The target is a peptidase inhibitor family I36 protein from Streptomyces scopuliridis.

Target sequence: MSPGTRALSDCRVGWVCFWEREDFTGAASSAVALGPGERWYVPANLRGKISSAANNSNWSVHLYSDQCATVRLPAKFVASALTATPCSGGGTWNNKLDYIERAA

Starting binder sequence: NLLKEKLKEKKKIFKDYIEELLKEIKKAPKKEKKKIKKLAKKLQKMIDNGASVEEVKKVLKEALKKAPSKSDAYFKQFAYGFLFYISN

Structure prediction before any mutation:
């Protein structure tokens, strides 16, 4: 594991960022240059592991999982712990993100 | 005069964003909501009194140091959210 500077400050302007652990820690990946209606899929090394997120873009994104009804992460919002986001299929959104889609 | 208008606009923008964040924590446990609302009112007062971005960041960072547990998930979401917003 690379614990480097996976802090919230690594999420550059225009990016939508995702982390393996709560509080923006652990392995990370970002959706960069996401256009309207475009999707970004969680990469294989983070599949089933995403626990926090930050949207440093000017657009809302929708979170998709085969287990949960879609929820929205508004522009400039963070989810420091997806364990705090209820999932319609049971439990929480923690470790369930499959992909996002830029709303507009 | 232009500077005064820009400062007035920034105060409104920051306060509006705090209100947006407060909407997102309505599901939080009652104890967390009380802590969040208390911090929000403090931040709004600081902003109204002309506090610098760095002063606001310092308050948010101190608040986050005092909320290390998972039971403060909504509080951390609020505090990190505003810190993130004013840093960008």
């Amino acid at each position: 594991m690379s614990p480097g500077t996976r802090a919230l400050s690594d999420c550059r302007v225009g990016w939508v960022c995702f982390w393996e652990r709560e509080d923006f820690t652990g392995a990370a990946s970002s959706a960069v240059a996401l256009g309207p209606g475009e999707r970004w899929y969680v990469p294989a090394n983070l599949r089933g592991k995403i626990s926090s997120a930050a949207n440093n873009s000017n657009w809302s994104v929708h979170l998709y999982s085969d287990q949960c009804a879609t929820v929205r992460l508004p522009a400039k919002f963070v989810a420091s712990a997806l364990t705090a986001t209820p999932c319609s299929g049971g439990g929480t959104w923690n470790n369930k993100l499959d992909y996002i889609e830029r709303a507009a | 005069n232009l500077l005064k208008e820009k400062l007035k606009e920034k105060k409104k923008i920051f306060k509006d964003y705090i209100e947006e964040l407060l909407k997102e924590i309505k599901k939080a446990p009652k104890k967390e909501k009380k802590k969040i609302k208390k911090l929000a009112k403090k931040l709004q007062k600081m902003i109204d009194n002309g506090a610098s971005v760095e002063e606001v960041k310092k308050v948010l960072k101190e608040a986050l140091k005092k909320a290390p547990s998972k039971s403060d998930a909504y509080f951390k979401q609020f505090a990190y959210g505003f810190l993130f917003y004013i840093s960008n």

All structures and outcomes here are computed rather than measured, so each change in binding reflects a prediction about that mutant's interface.

## Mutant 1: Y85L

What happens when Y85L replaces a ring in the binder's fourth helix with a smaller hydrophobic side chain?

The mutant ranks better and becomes the incumbent, the design to beat. Tyr85 packs against target Lys76, whereas leucine only grazes it. Binder Glu20 gains a salt bridge to target Arg72 and packing against Pro74 and Phe77, although binder Tyr17, Leu21 and Tyr74 lose contacts. The benefit may come from this resettling more than from the leucine's own contact.

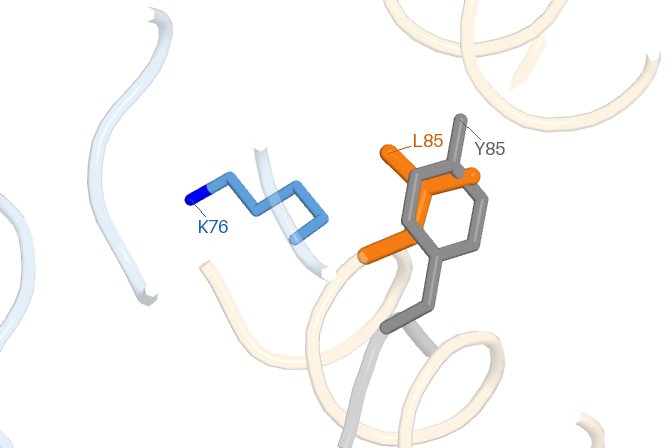
Y85L beside target Lys76, with the old side chain gray, the new one orange and the target's residue blue. Throughout, dashed lines are the polar contacts of just the one model drawn; the text counts only contacts that most of the models share.

## Mutant 2: K65H and A73V

How does the binder fare with K65H in helix 3 and A73V in helix 4?

It ranks better, and both substitutions are kept. Lys65 has no lasting target contact, and histidine just brushes target Met1 and Ser2. Ala73 skims target Ala84, while the larger valine rests against Ala81. Binder Gln77 also gains a hydrogen bond to the backbone of target Ser80. Valine plausibly fills a small hydrophobic gap, but neither substitution can be credited alone.

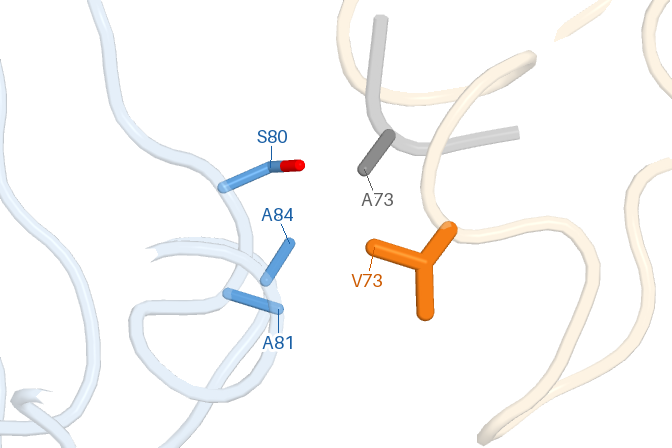
A73V with target Ser80, Ala81 and Ala84.

## Mutant 3: Y80L and F84R

What follows when Y80L and F84R replace two aromatic residues in helix 4?

This mutant ranks far worse and is discarded. In the incumbent, Tyr80 lies against target residues including Leu8, Phe24 and Ser80, and Phe84 against Leu8, Ala54, Asn55, Asn56, Lys76 and Val78. The mutant has no reliably predicted placement on the target. Leucine offers less surface and arginine brings charge to a partly hydrophobic patch, so either or both could be responsible.

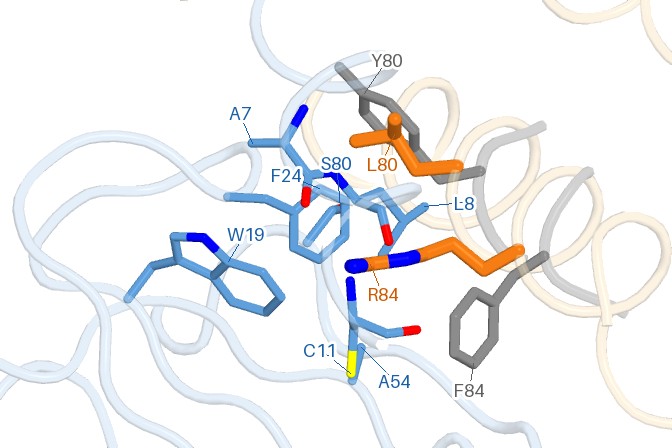
Y80L and F84R laid onto the earlier design's pose, near target Leu8, Phe24, Ala54 and Ser80.

## Mutant 4: I25E

What is the effect of I25E, which adds a negative charge to helix 1?

The design ranks worse, so Ile25 stays. Neither side chain makes steady contact with the target, yet binder Gln77 loses its packing on target Val78 and its hydrogen bonds to the Val78 and Ser80 backbone. Isoleucine may support the binder's own fold, though the contacts do not establish this.

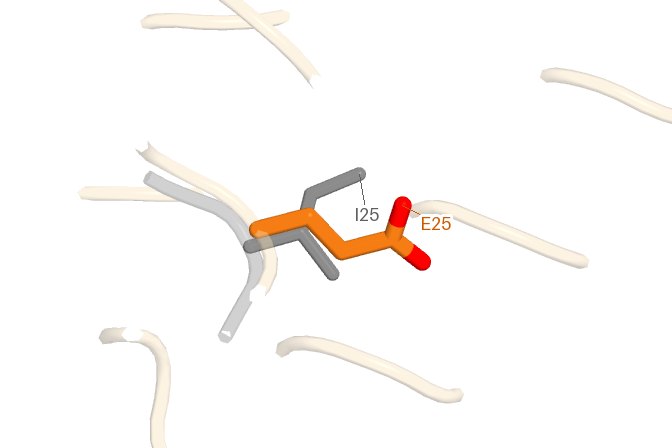
I25E, with no target residue close enough to draw.

## Mutant 5: V73F

How does V73F, an aromatic substitution in helix 4, compare with the incumbent?

It ranks worse and is dropped. Valine sits against target Ala81, whereas phenylalanine reaches Ala79 and Ala84. Helix 1 gains some contacts, but binder Tyr74 loses its packing on target Ala84, and binder Lys76 comes away from target Asp23. The ring may disturb how its neighbors sit.

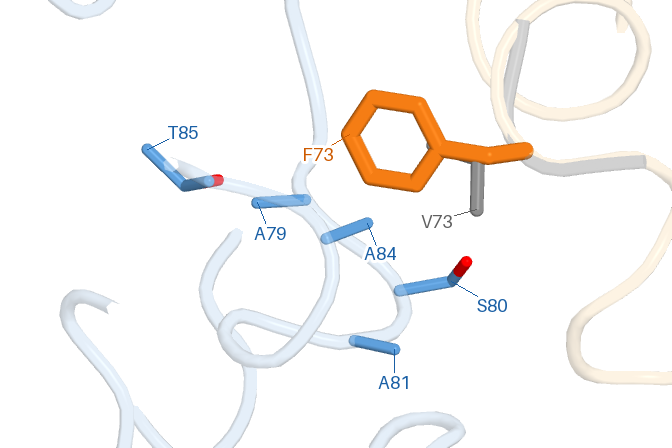
V73F near target Ala79, Ala81 and Ala84, with the old binder laid onto the new pose.

## Mutant 6: L64H and Q77N

What comes of pairing L64H in helix 3 with Q77N in helix 4?

The pair ranks better and passes into the incumbent. Leu64 touches target Thr5, a contact histidine gives up. Asn77 keeps what glutamine has: hydrogen bonds to the backbone of target Val78 and Ser80, another to Ser80's side chain, and packing on Val78. The binder shifts, bringing its Tyr80 against target Val78 and its Tyr17 against target Lys76, while some other contacts lapse. The shorter amide may seat the helix differently, but this mutant cannot separate the two substitutions.

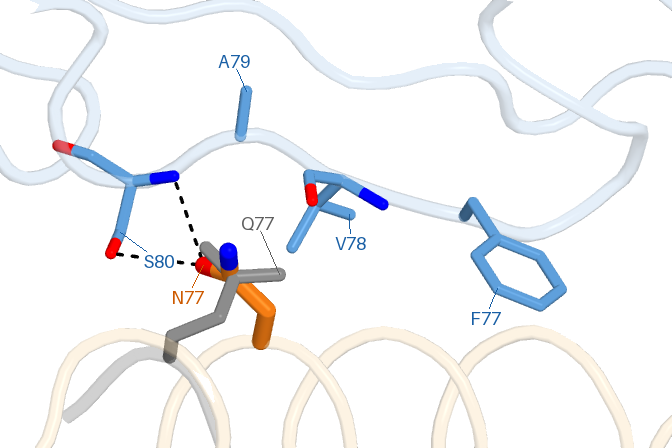
Q77N beside target Phe77, Val78, Ala79 and Ser80.

## Mutant 7: N77Q

What if N77Q restores glutamine while the binder keeps His64?

The reversal ranks worse, and Asn77 remains. Asparagine's hydrogen bonds to target Val78 and Ser80 vanish as the binder adopts a different pose, where glutamine merely brushes target Ala69 and Thr70. Since both side chains end in an amide, length appears to matter in this background.

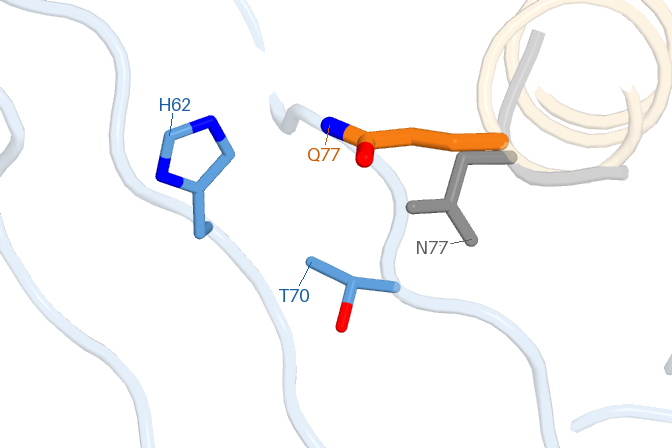
N77Q near target His62 and Thr70, with the old binder laid onto the new pose.

## Mutant 8: V73F and N77Q

How do V73F and N77Q behave together?

Together they rank worse, and neither is adopted. Val73 lies against target Ala81 and Ala84, but in the mutant's changed pose phenylalanine has no stable partner. Gln77 trades asparagine's hydrogen bonds for a glancing contact with target Thr70. Each substitution has ranked worse alone, and combining them brings no rescue.

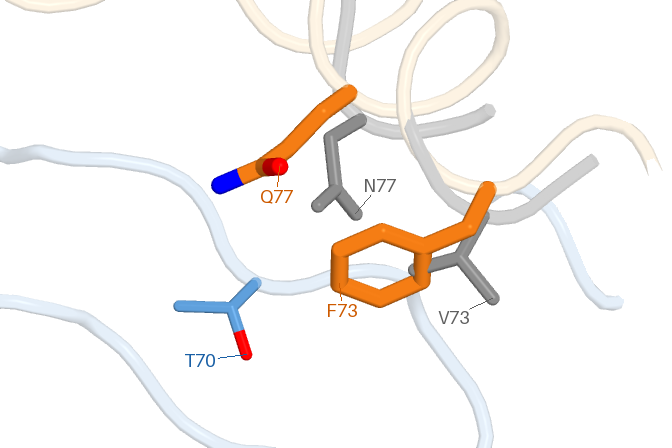
V73F and N77Q with target Thr70, the old binder laid onto the new pose.

## Mutant 9: V73I

Where does V73I, which adds a single carbon, leave the design?

It ranks far worse, and valine is retained. The binder docks differently, and isoleucine holds neither of valine's contacts with target Ala81 and Ala84. This suggests a strict preference for side-chain shape, although the contacts do not explain why isoleucine costs more than the bulkier phenylalanine.

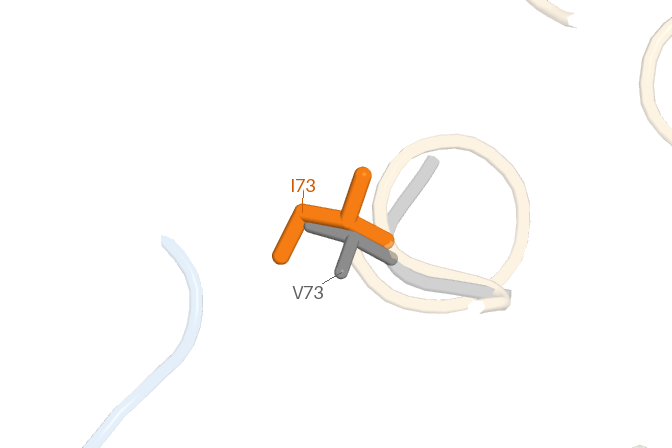
V73I with the old binder laid onto the new pose and no target residue close enough to draw.

## Mutant 10: S69D and V73F

What happens when the loop substitution S69D accompanies V73F?

The combination ranks far worse and is set aside. Ser69 has no regular target partner, while Val73 meets target Ala81 and Ala84. No dependable pose emerges for the mutant. Phenylalanine has already fared poorly here, and the added charge may compound the problem, but its share is unknown.

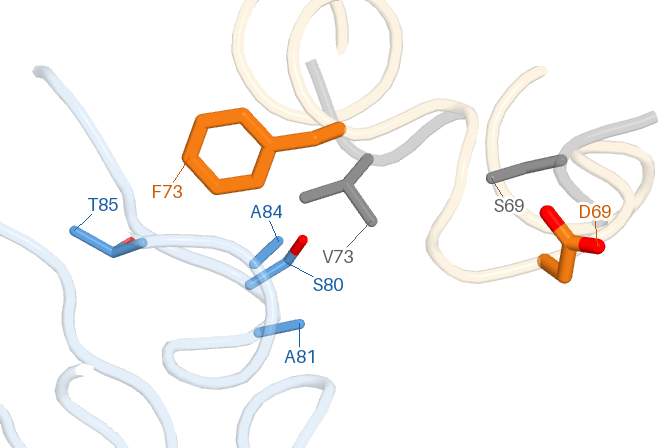
S69D and V73F, with target Ser80, Ala81, Ala84 and Thr85.

## Mutant 11: I25E

How does I25E fare now that the incumbent carries His64 and Asn77?

Again it ranks worse and is rejected. Position 25 has no consistent target contact with either side chain, yet the pose changes. An indirect effect, perhaps through packing within the binder, would fit both attempts.

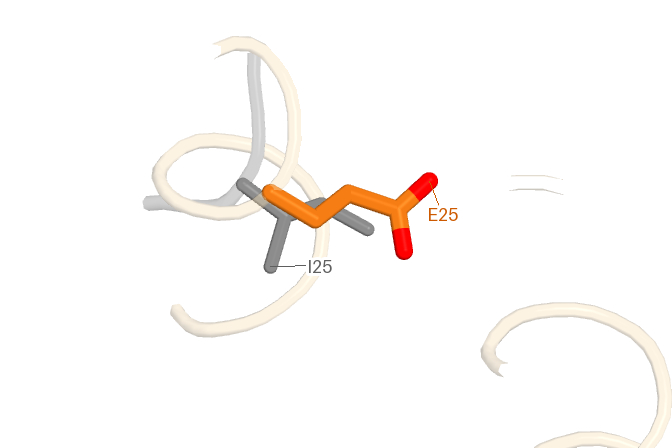
I25E with the old binder laid onto the new pose and no target residue near enough to show.

## Mutant 12: Y17W and F84M

What results from Y17W in helix 1 together with F84M in helix 4?

The mutant ranks far worse, leaving the incumbent in place. Tyr17 hydrogen-bonds to the backbone of target Lys76 and lies against Lys76 and Phe77. In the new pose, tryptophan instead meets target Pro86, Cys87 and Ser88. Methionine leaves Phe84's site around target Leu8 and Val78 for Arg72 and Pro74. A flexible chain may replace that flat ring poorly, though either substitution could drive the move.

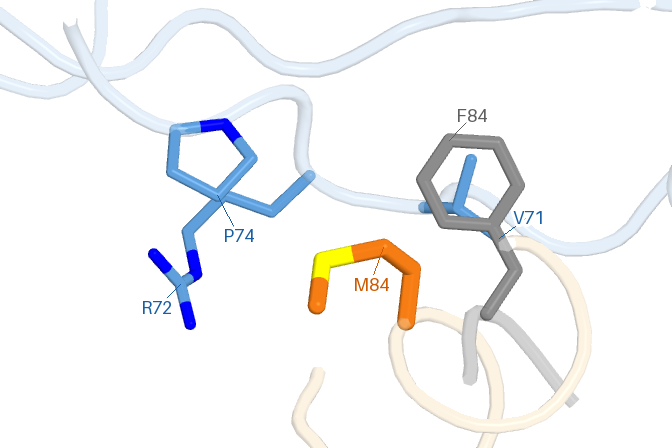
F84M near target Val71, Arg72 and Pro74, with the old binder laid onto the new pose.

## Mutant 13: Y17W and L21Y

And how does Y17W do when its partner is L21Y, a helical turn away?

This pairing ranks better and becomes the incumbent. Trp17 keeps tyrosine's packing on target Lys76 and Phe77, while its hydrogen bond goes to the backbone of Ala75 instead of Lys76. Tyr21, like leucine, rests on target Phe77. Salt bridges form from binder Glu24 to target Arg72 and from binder Lys70 to target Glu22, and binder Tyr74 hydrogen-bonds to the target's Ala84 backbone.

Broader rings plausibly suit Phe77, though the credit cannot be divided. Because Trp17 is tolerated here, F84M becomes the likelier culprit in the previous mutant.

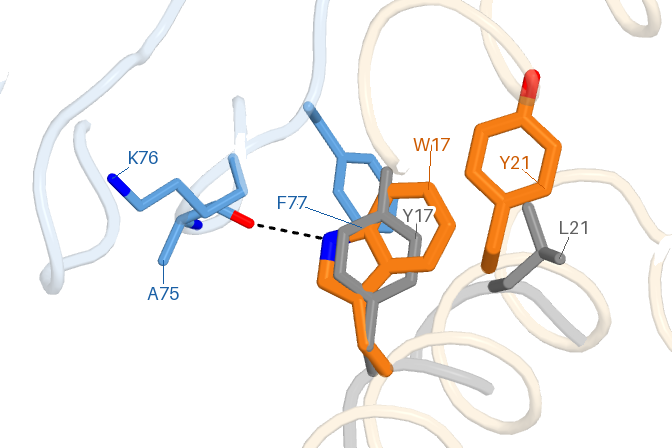
Y17W and L21Y with target Ala75, Lys76 and Phe77.

## Mutant 14: K61I

What does K61I do by making a charged position in helix 3 hydrophobic?

The mutant ranks about the same, so Lys61 stays. Neither side chain engages the target steadily, which probably explains why so different a chemistry matters so little.

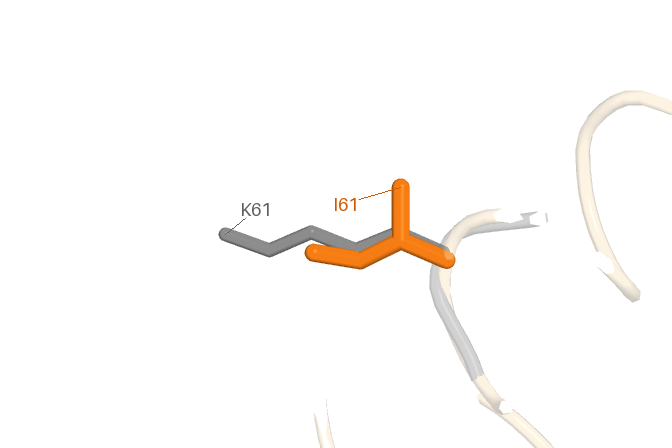
K61I, with no target residue close enough to draw.

## Mutant 15: V73F

How does V73F perform alongside the binder's Trp17 and Tyr21?

It ranks worse once more and is not kept. Valine contacts target Ala84, and phenylalanine extends to Ser80 and Ala81 as well. However, binder Lys70 and Lys76 lose their salt bridges to target Glu22 and Asp23, and binder Tyr74 loses its hydrogen bond to target Ala84. The extra packing seems not to repay these polar losses.

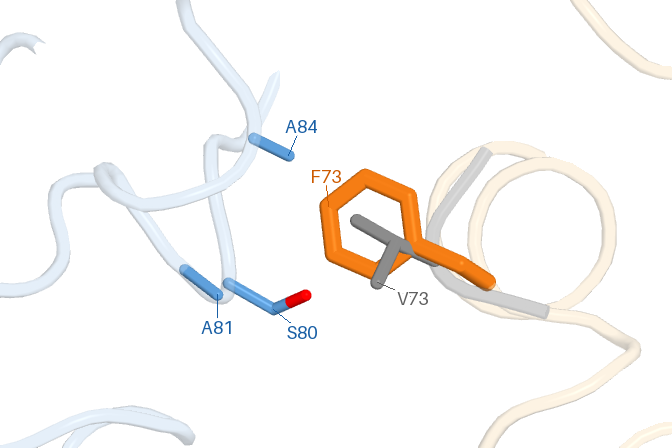
V73F with target Ser80, Ala81 and Ala84.

## Mutant 16: N77Q

What does N77Q do in the present incumbent?

Glutamine ranks worse, and asparagine is retained. Gln77 still hydrogen-bonds to target Ser80 and packs along Val78, Ala79 and Ser80, but lacks asparagine's bond to the Val78 backbone. Glutamine makes that bond in an earlier design, so the shorter side chain appears to suit this particular seating of the helix.

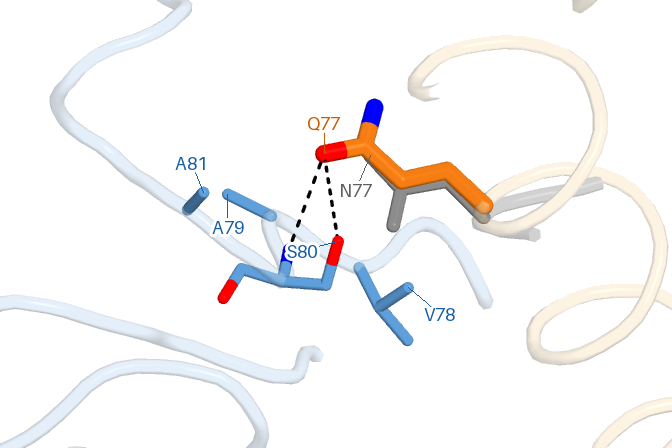
N77Q beside target Val78, Ala79, Ser80 and Ala81.

## Mutant 17: N88M

What is the result of N88M at the binder's C-terminus?

The ranking is essentially unchanged, and Asn88 stays. Asparagine leans on target Val13, whereas methionine leans on target Lys76. One peripheral contact apparently substitutes for another.

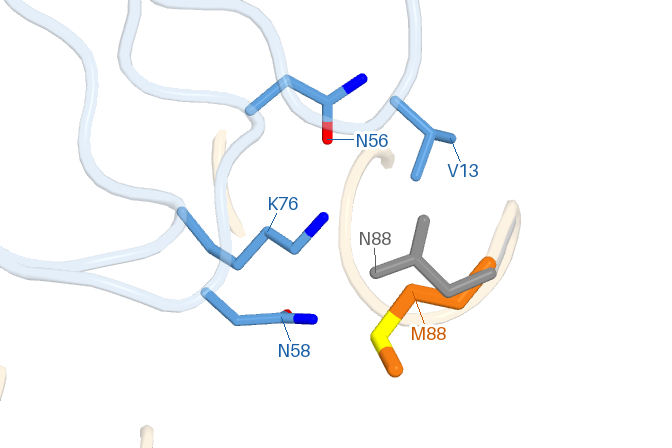
N88M with target Val13, Asn56, Asn58 and Lys76.

## What the target wants

The best design overall is mutant 13, which ranks far better than the start and has a confidently predicted interface. It carries Y17W, L21Y, L64H, K65H, A73V, Q77N and Y85L.

Final binder sequence: NLLKEKLKEKKKIFKDWIEEYLKEIKKAPKKEKKKIKKLAKKLQKMIDNGASVEEVKKVLKEAHHKAPSKSDVYFKNFAYGFLFLISN

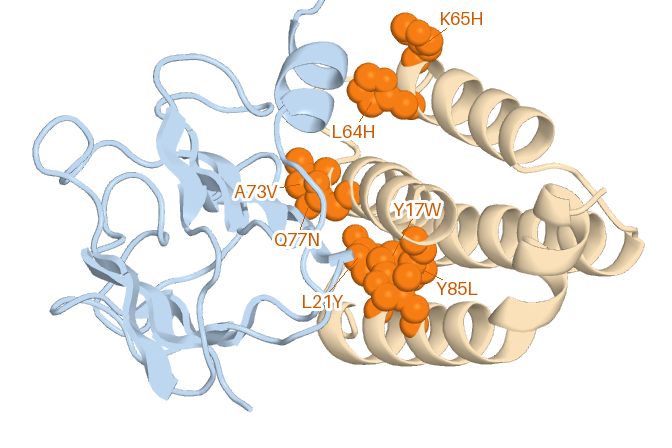
The final complex, with the target pale blue, the binder pale orange and the side chains that differ from the start as orange spheres.

The predictions favor a binder that grips the target's Lys76 to Ser80 stretch with two helices. On helix 4, they favor aromatic Tyr80 and Phe84 over the patch around target Leu8 and Val78, although these were never changed singly. They also favor a short amide, Asn77, bonding to target Val78 and Ser80, a compact Val73 against target Ala84, and leucine over tyrosine at binder position 85.

On helix 1, the preferred design sets aromatic Trp17 and Tyr21 against target Phe77. Complementary charges accompany this packing: binder Glu20 and Glu24 face target Arg72, and binder Lys70 and Lys76 face target Glu22 and Asp23.

Binder positions 61 and 88 tolerate the substitutions tried. The predictions argue against enlarging Val73, lengthening Asn77, giving up the rings at 80 and 84, or putting glutamate in place of Ile25, even though that residue has no steady contact with the target.